# A nanobody against a Rhizobium Imm8 family immunity protein

A helical glutamate, flanked by small and branched nonpolar residues, marks this site on an Imm8 family immunity protein from Rhizobium.

Target sequence: MKAKVTKIRPLNFSFDGYTPENVSHFYFPAEALIGPEDNDGAEIFSFEVSSPSWFAENQLDRPRFARHWIFMDCYDEIALKALIVETVETVESIEGECWEDIATKLSRFMFWEFEDYQPYNP

Starting nanobody: QVQLVESGGGLVQSGDSLRLSCTASGRDFSRYVMGWYRQAPGKRRELVADILRYDFTFYADSVKGRFTISRDNTKDTVYLQMNSLKPEDTAVYYCNARRILLRLNYWGKGTQVTVSS

Modelled complex:
Amino acid sequence: MKAKVTKIRPLNFSFDGYTPENVSHFYFPAEALIGPEDNDGAEIFSFEVSSPSWFAENQLDRPRFARHWIFMDCYDEIALKALIVETVETVESIEGECWEDIATKLSRFMFWEFEDYQPYNP
Amino acid sequence: QVQLVESGGGLVQSGDSLRLSCTASGRDFSRYVMGWYRQAPGKRRELVADILRYDFTFYADSVKGRFTISRDNTKDTVYLQMNSLKPEDTAVYYCNARRILLRLNYWGKGTQVTVSS
């Protein structure tokens, strides 16, 4: 099965015309809308984007995992979007997989809105 | 191992249109970020336009509204439609193919575009 990325967007602004005040010290939360290639539906995969300098200043008062986090030394919208697109390509190449299998693999990189959902029905 | 061959450059007058083509040899053309860059004499090579899988596109501010990048994955070809050309668009135009995760980066030899006033 193949997947399709329909949107990549920051949560609180638009990429159109955007440049951070400091291209080497920035942060924003974002999401990618990804679903099966043959379907108009998409599911939300959330992530954080920052420079390492911002992360060190704001997140590293203690050891922590940088889960669902994309680092860039300098802000580059093209490189950000290309990373996400190429990551989807990496996980979609296995024959016989359903959408849930692909989405589970994507959850290694981004927070899938249905991550760890268990339909517990005794 | 991707080889890129540009074509369609030439001498045109200000206000004219020109269409560049770049044909890739190699597998998995649709997976590459394809782009056009340009370099005028004495200047750095600069991004003109990129196109990603799923047709996400990016343009330099200097060409927005005038240039359009597109790709045809059945022909392994990326195009740059250049409208309303200006003398400042005069440059060697290079085709670029890259894969970010694999750190692959390939360049064509370039094609000259000259815009006379």

Every structure and binding outcome here is a model's prediction, with no experiment behind it. Numbering runs sequentially along each chain and follows no antibody scheme.

That glutamate, target Glu86, initially hydrogen-bonds to the backbone of the binder's CDR3, while CDR2 lies near target Ile78 and Val85. Each variant is made from, and compared with, the current lead, the best design so far.

## CDR3 at target Glu86

The first variant puts proline in place of binder Leu101, which rests against target Leu83 and Glu86 and bonds to the latter through its backbone. The swap is predicted to destabilize the complex. No reliable pose emerges, plausibly because proline lacks the amide hydrogen that this bond needs.

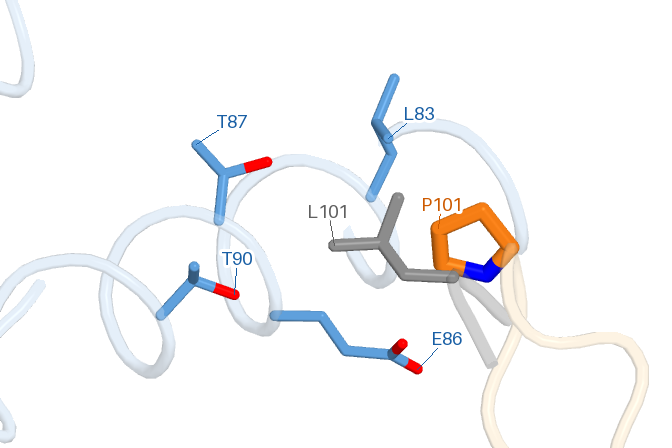
Proline (orange) in place of binder Leu101 (gray), overlaid on the earlier pose, with target Leu83 and Glu86 in blue. Only one of the repeated predictions is pictured each time, with dashes for its possible hydrogen bonds; the text counts only contacts that most of the models share.

Binder Ile100 also touches target Glu86 and makes a backbone hydrogen bond to it. Threonine in place of Ile100 is predicted to destabilize the complex, leaving its arrangement uncertain. Threonine keeps the branching, so the loss of nonpolar surface may be responsible.

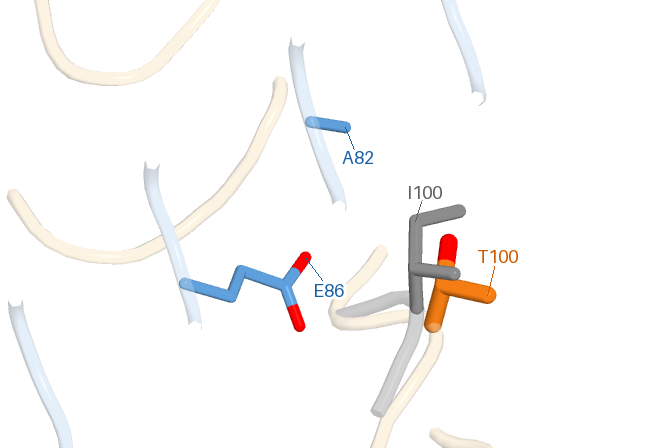
Threonine in place of binder Ile100, overlaid on the earlier pose beside target Ala82 and Glu86.

Arginine in place of Ile100 brings a positive charge to the same contact with target Glu86. This too is expected to destabilize the complex. Without a dependable pose, one can only infer that a nearby acid does not make up for losing a compact hydrophobic group.

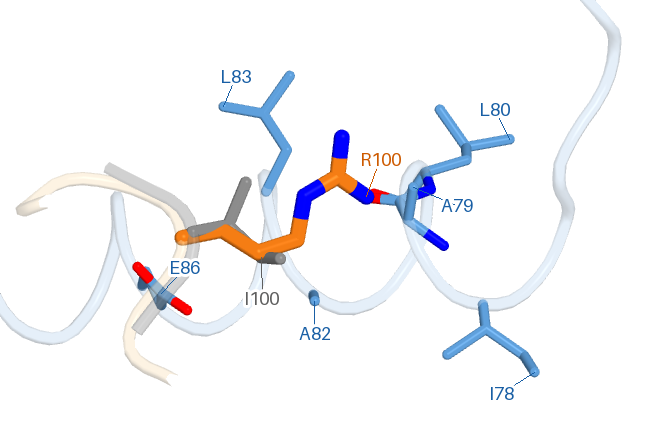
Arginine in place of binder Ile100, overlaid on the earlier pose near target Ala82, Leu83 and Glu86.

## CDR2 and CDR1 along the strand and helix

One variant combines tyrosine in place of binder Asp50, phenylalanine in place of Tyr54 and glycine in place of Phe56. Asp50 touches target Ile78; Tyr54 meets target Lys4, Val5, Val85 and the Ala3 backbone; Phe56 covers target Val5, Ile8 and Val85. Together the swaps are predicted to destabilize the complex, and the binder has no clear placement. Removing the ring at 56 could be costly, but no swap can be blamed alone.

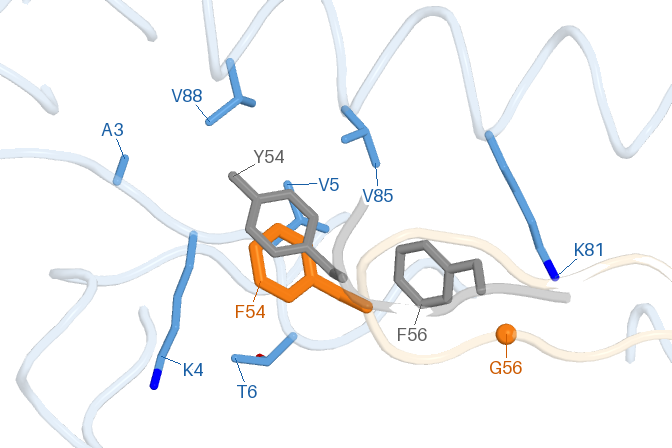
Phenylalanine and glycine in place of binder Tyr54 and Phe56, with target Ala3, Val5 and Val85.

Next comes isoleucine in place of binder Arg53, which lies against target Val85 and forms a salt bridge with target Glu92. The prediction is a destabilized complex with no settled geometry. Losing the charge pair is a possible cause.

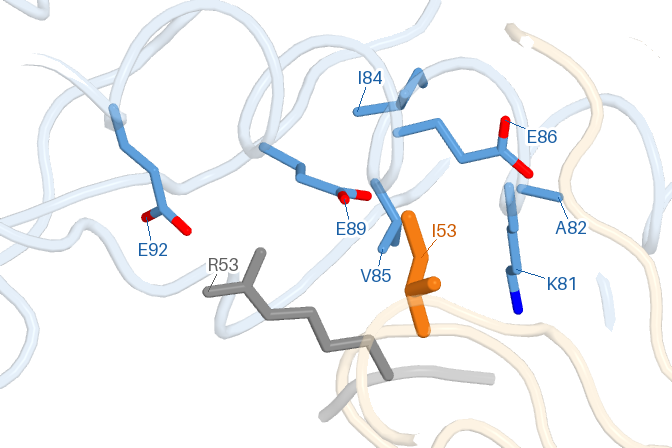
Isoleucine in place of binder Arg53, overlaid on the earlier pose near target Val85 and Glu92.

In CDR1, serine in place of Arg31 replaces a salt-bridge partner of target Glu89. Predicted stability is about unchanged, and the current lead stays. Serine hydrogen-bonds to that glutamate and binder Arg53 now touches it too, which may compensate.

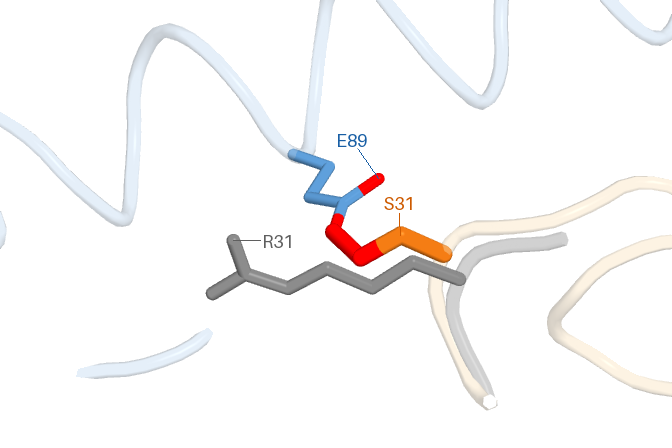
Serine in place of binder Arg31, beside target Glu89.

Binder Phe58 sits against target Glu77 and Ile78. Isoleucine in place of Phe58 is predicted to stabilize the complex, and this variant becomes the current lead. Isoleucine keeps both partners, while binder Ile100 gains contact with target Ala82. The binder may seat differently, though the local contacts do not explain the gain.

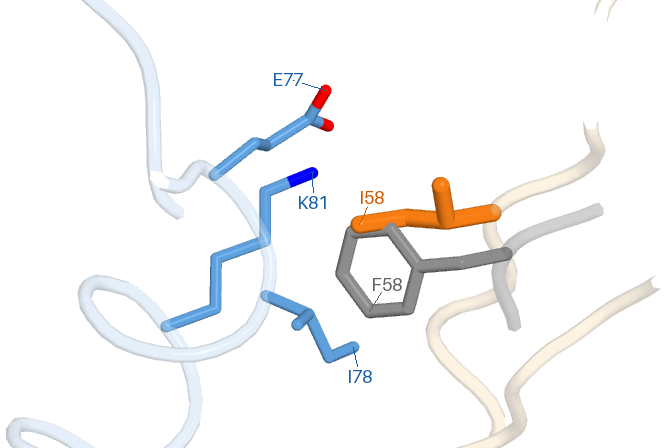
Isoleucine in place of binder Phe58, with target Glu77, Ile78 and Lys81.

## The surfaces around target Leu83 and Val85

Threonine in place of binder Leu101 changes the side chain lying on target Leu83 and Glu86. It is predicted to destabilize the complex severely. No trustworthy pose results; a short, polar residue probably covers the target leucine poorly.

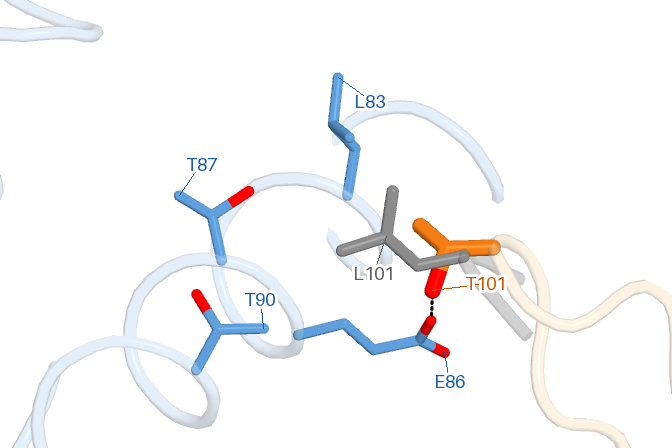
Threonine in place of binder Leu101, with target Leu83, Glu86 and Thr87.

In the current lead, binder Phe56 spans target Val5 through Ile8 and reaches Val85. Tryptophan in place of Phe56 is predicted to stabilize the complex greatly and is carried forward. The larger ring contacts target Ile8, Lys81 and Val85, perhaps filling the space between strand and helix better.

Other contacts shift too. Binder Arg53 gives up target Val85 and Glu92 for a hydrogen bond to the Val5 backbone, and binder Tyr54 loses its bond to target Ala3. Target Asp76 gains a salt bridge with binder Arg98 but also sits near the like charge of binder Asp50.

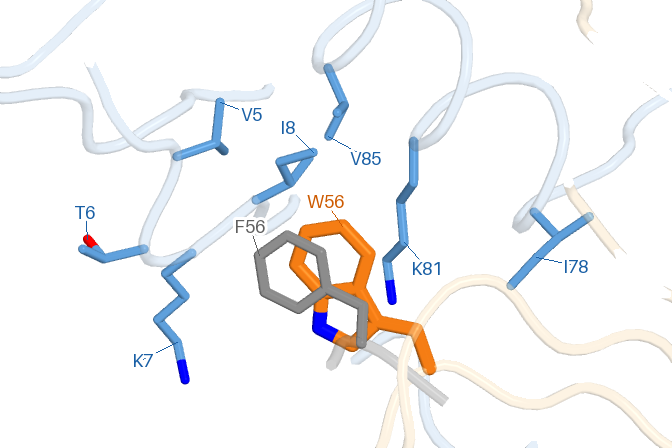
Tryptophan in place of binder Phe56, with target Val5, Ile8, Lys81 and Val85.

The next variant has glutamate in place of binder Tyr54, phenylalanine in place of Ile58 and isoleucine in place of Leu101. Tyr54 now has no consistent partner, Ile58 touches target Glu77 and Ile78, and Leu101 meets target Leu83 and Glu86. The combination is predicted to stabilize the complex, so all three swaps enter the current lead.

Glu54 also lacks a lasting contact, and the restored Phe58 touches target Ile78. Ile101 keeps leucine's contacts and adds target Thr87, while binder Ile100 gains packing against target Glu86. A closer CDR3 fit may explain the result, but no variant isolates it.

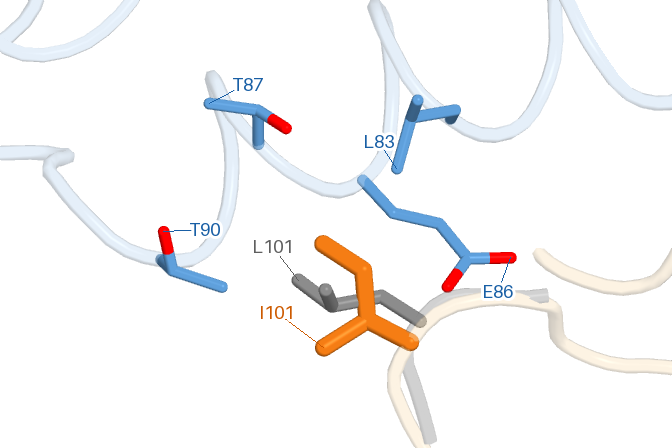
Isoleucine in place of binder Leu101, with target Leu83, Glu86 and Thr87.

Glutamate in place of binder Trp56 puts an acid where the ring meets target Ile8, Lys81 and Val85. A large destabilization of the complex is predicted. Only the lysine contact survives, suggesting that nonpolar coverage matters more here than complementary charge.

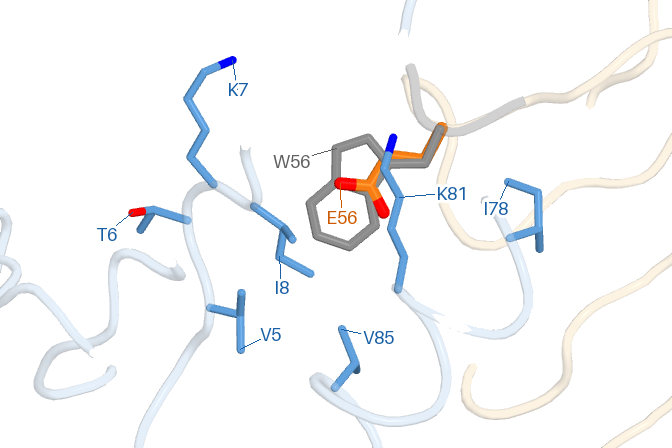
Glutamate in place of binder Trp56, with target Ile8, Lys81 and Val85.

## CDR3 along the helix face

Arginine in place of binder Ile100 returns, now in a design where isoleucine contacts target Ala79, Ala82, Leu83 and Glu86. Here it is predicted to destabilize the complex sharply, again with the pose unresolved. This mostly nonpolar patch seems ill suited to arginine, as it does to threonine.

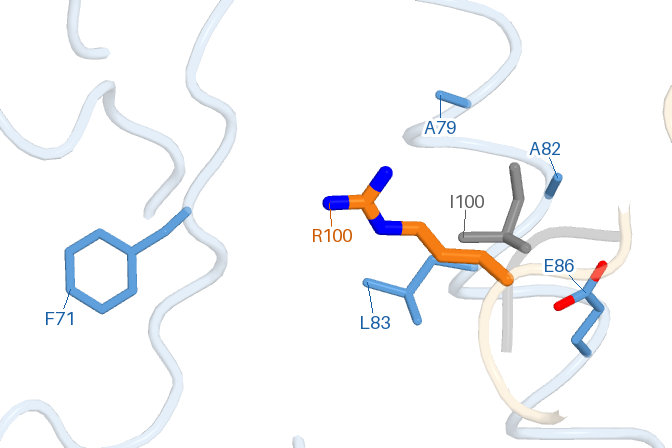
Arginine in place of binder Ile100, with target Ala79, Ala82, Leu83 and Glu86.

Binder Leu102 only grazes target Glu86. Tyrosine in place of Leu102 leaves the computed stability much the same and is not kept. The ring settles against that glutamate while binder Arg99 and Ile100 lose packing there, so the effects may cancel. Binder Arg31 also parts from the like charge of target Lys2.

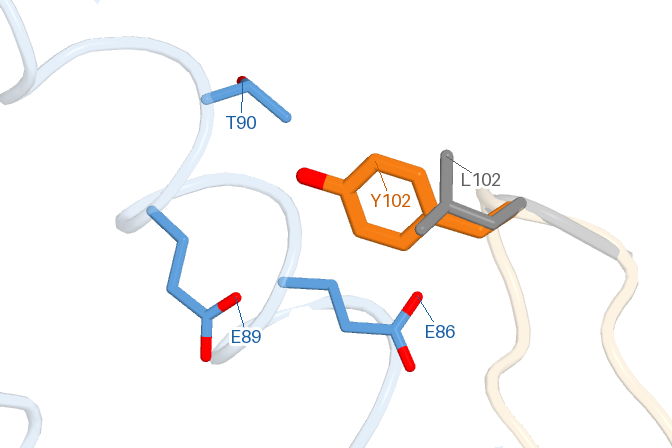
Tyrosine in place of binder Leu102, with target Glu86, Glu89 and Thr90.

## CDR2 around target Ile78

Valine in place of binder Leu52 shortens a side chain that reaches target Lys81 and Ala82. The swap is predicted to destabilize the complex strongly. Valine touches target Ile78 and Ala82 but misses Lys81, and binder Val33 loses target Ile78. Leucine's extra reach appears to matter.

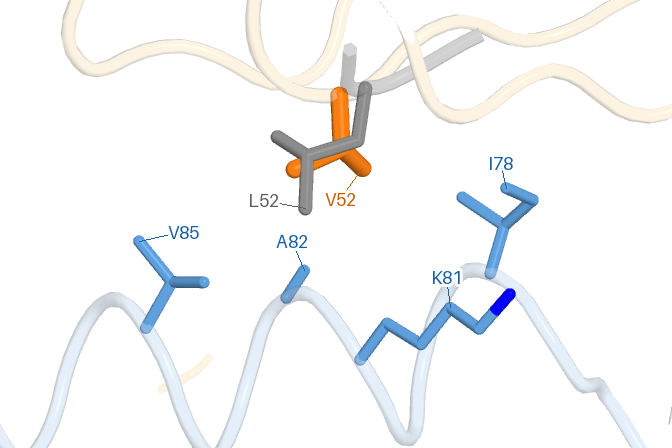
Valine in place of binder Leu52, with target Ile78, Lys81 and Ala82.

Another variant carries lysine in place of binder Asp50, glutamine in place of Arg53 and asparagine in place of Thr57. Asp50 touches target Ile78 near Asp76, Arg53 bonds to the target Val5 backbone, and Thr57 brushes target Glu77 and Ile78. The set is predicted to destabilize the complex greatly.

Lys50 keeps target Ile78 and pairs with target Asp76, but binder Arg98 loses its own bridge to that acid. Gln53 has no regular partner, and Asn57 only skims target Ile78. Trading one salt bridge for another while losing a hydrogen bond may contribute, though the swaps cannot be separated.

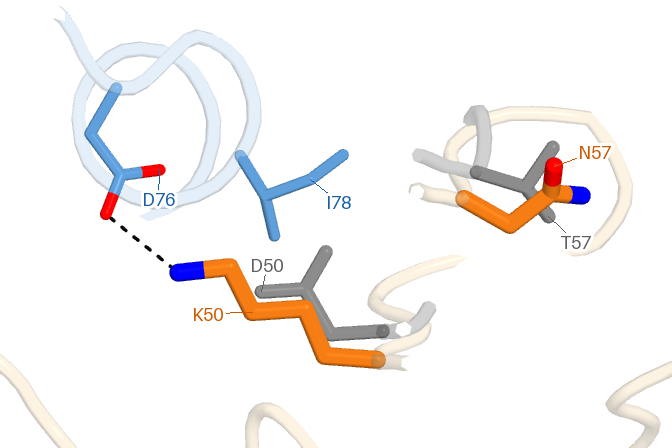
Lysine and asparagine in place of binder Asp50 and Thr57, with target Asp76 and Ile78.

Isoleucine in place of binder Asp50 removes the like charge near target Asp76 and makes the residue beside target Ile78 nonpolar. The complex is predicted to be heavily destabilized, with no reliable pose. The contacts do not explain this; aspartate might support the binder's own loop structure.

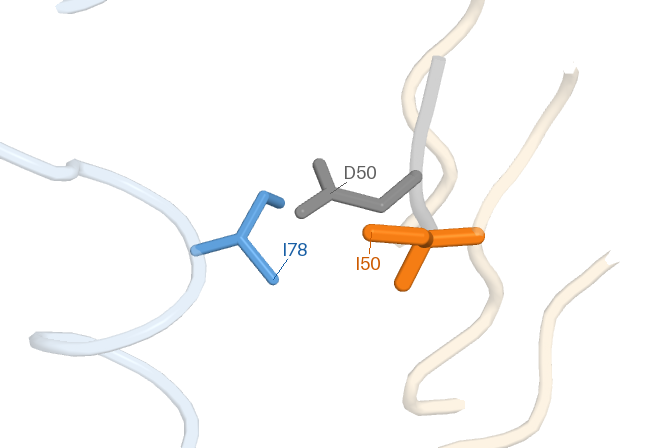
Isoleucine in place of binder Asp50, beside target Ile78.

## The whole interface

The best design carries glutamate in place of Tyr54, tryptophan in place of Phe56 and isoleucine in place of Leu101, with position 58 back at phenylalanine. Its complex is confidently modelled and predicted to be far more stable than the starting one.

Final nanobody: QVQLVESGGGLVQSGDSLRLSCTASGRDFSRYVMGWYRQAPGKRRELVADILREDWTFYADSVKGRFTISRDNTKDTVYLQMNSLKPEDTAVYYCNARRIILRLNYWGKGTQVTVSS

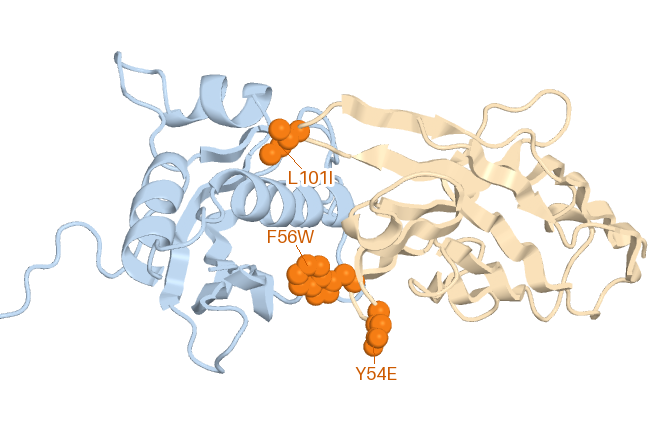
The final complex, with the target pale blue, the binder pale orange and side chains that differ from the start as orange spheres.

The predictions favor nonpolar coverage of the target helix, edged by polar bonds. In CDR2, that means tryptophan at 56 across target Ile8, Lys81 and Val85, and leucine's reach at 52. In CDR3, it means isoleucine at 100 and isoleucine or leucine at 101, with both backbones free to bond to target Glu86. Binder Arg98 and Arg99 pair with target acids, though neither is varied.

Binder positions 31 and 102 show some latitude, and 58 accommodates isoleucine or phenylalanine, with isoleucine ahead in the only direct comparison. The predictions argue against polar residues at 100, threonine or proline at 101, an acid at 56 and a shorter chain at 52. They also favor keeping binder Asp50, despite its like-charged neighbor on the target.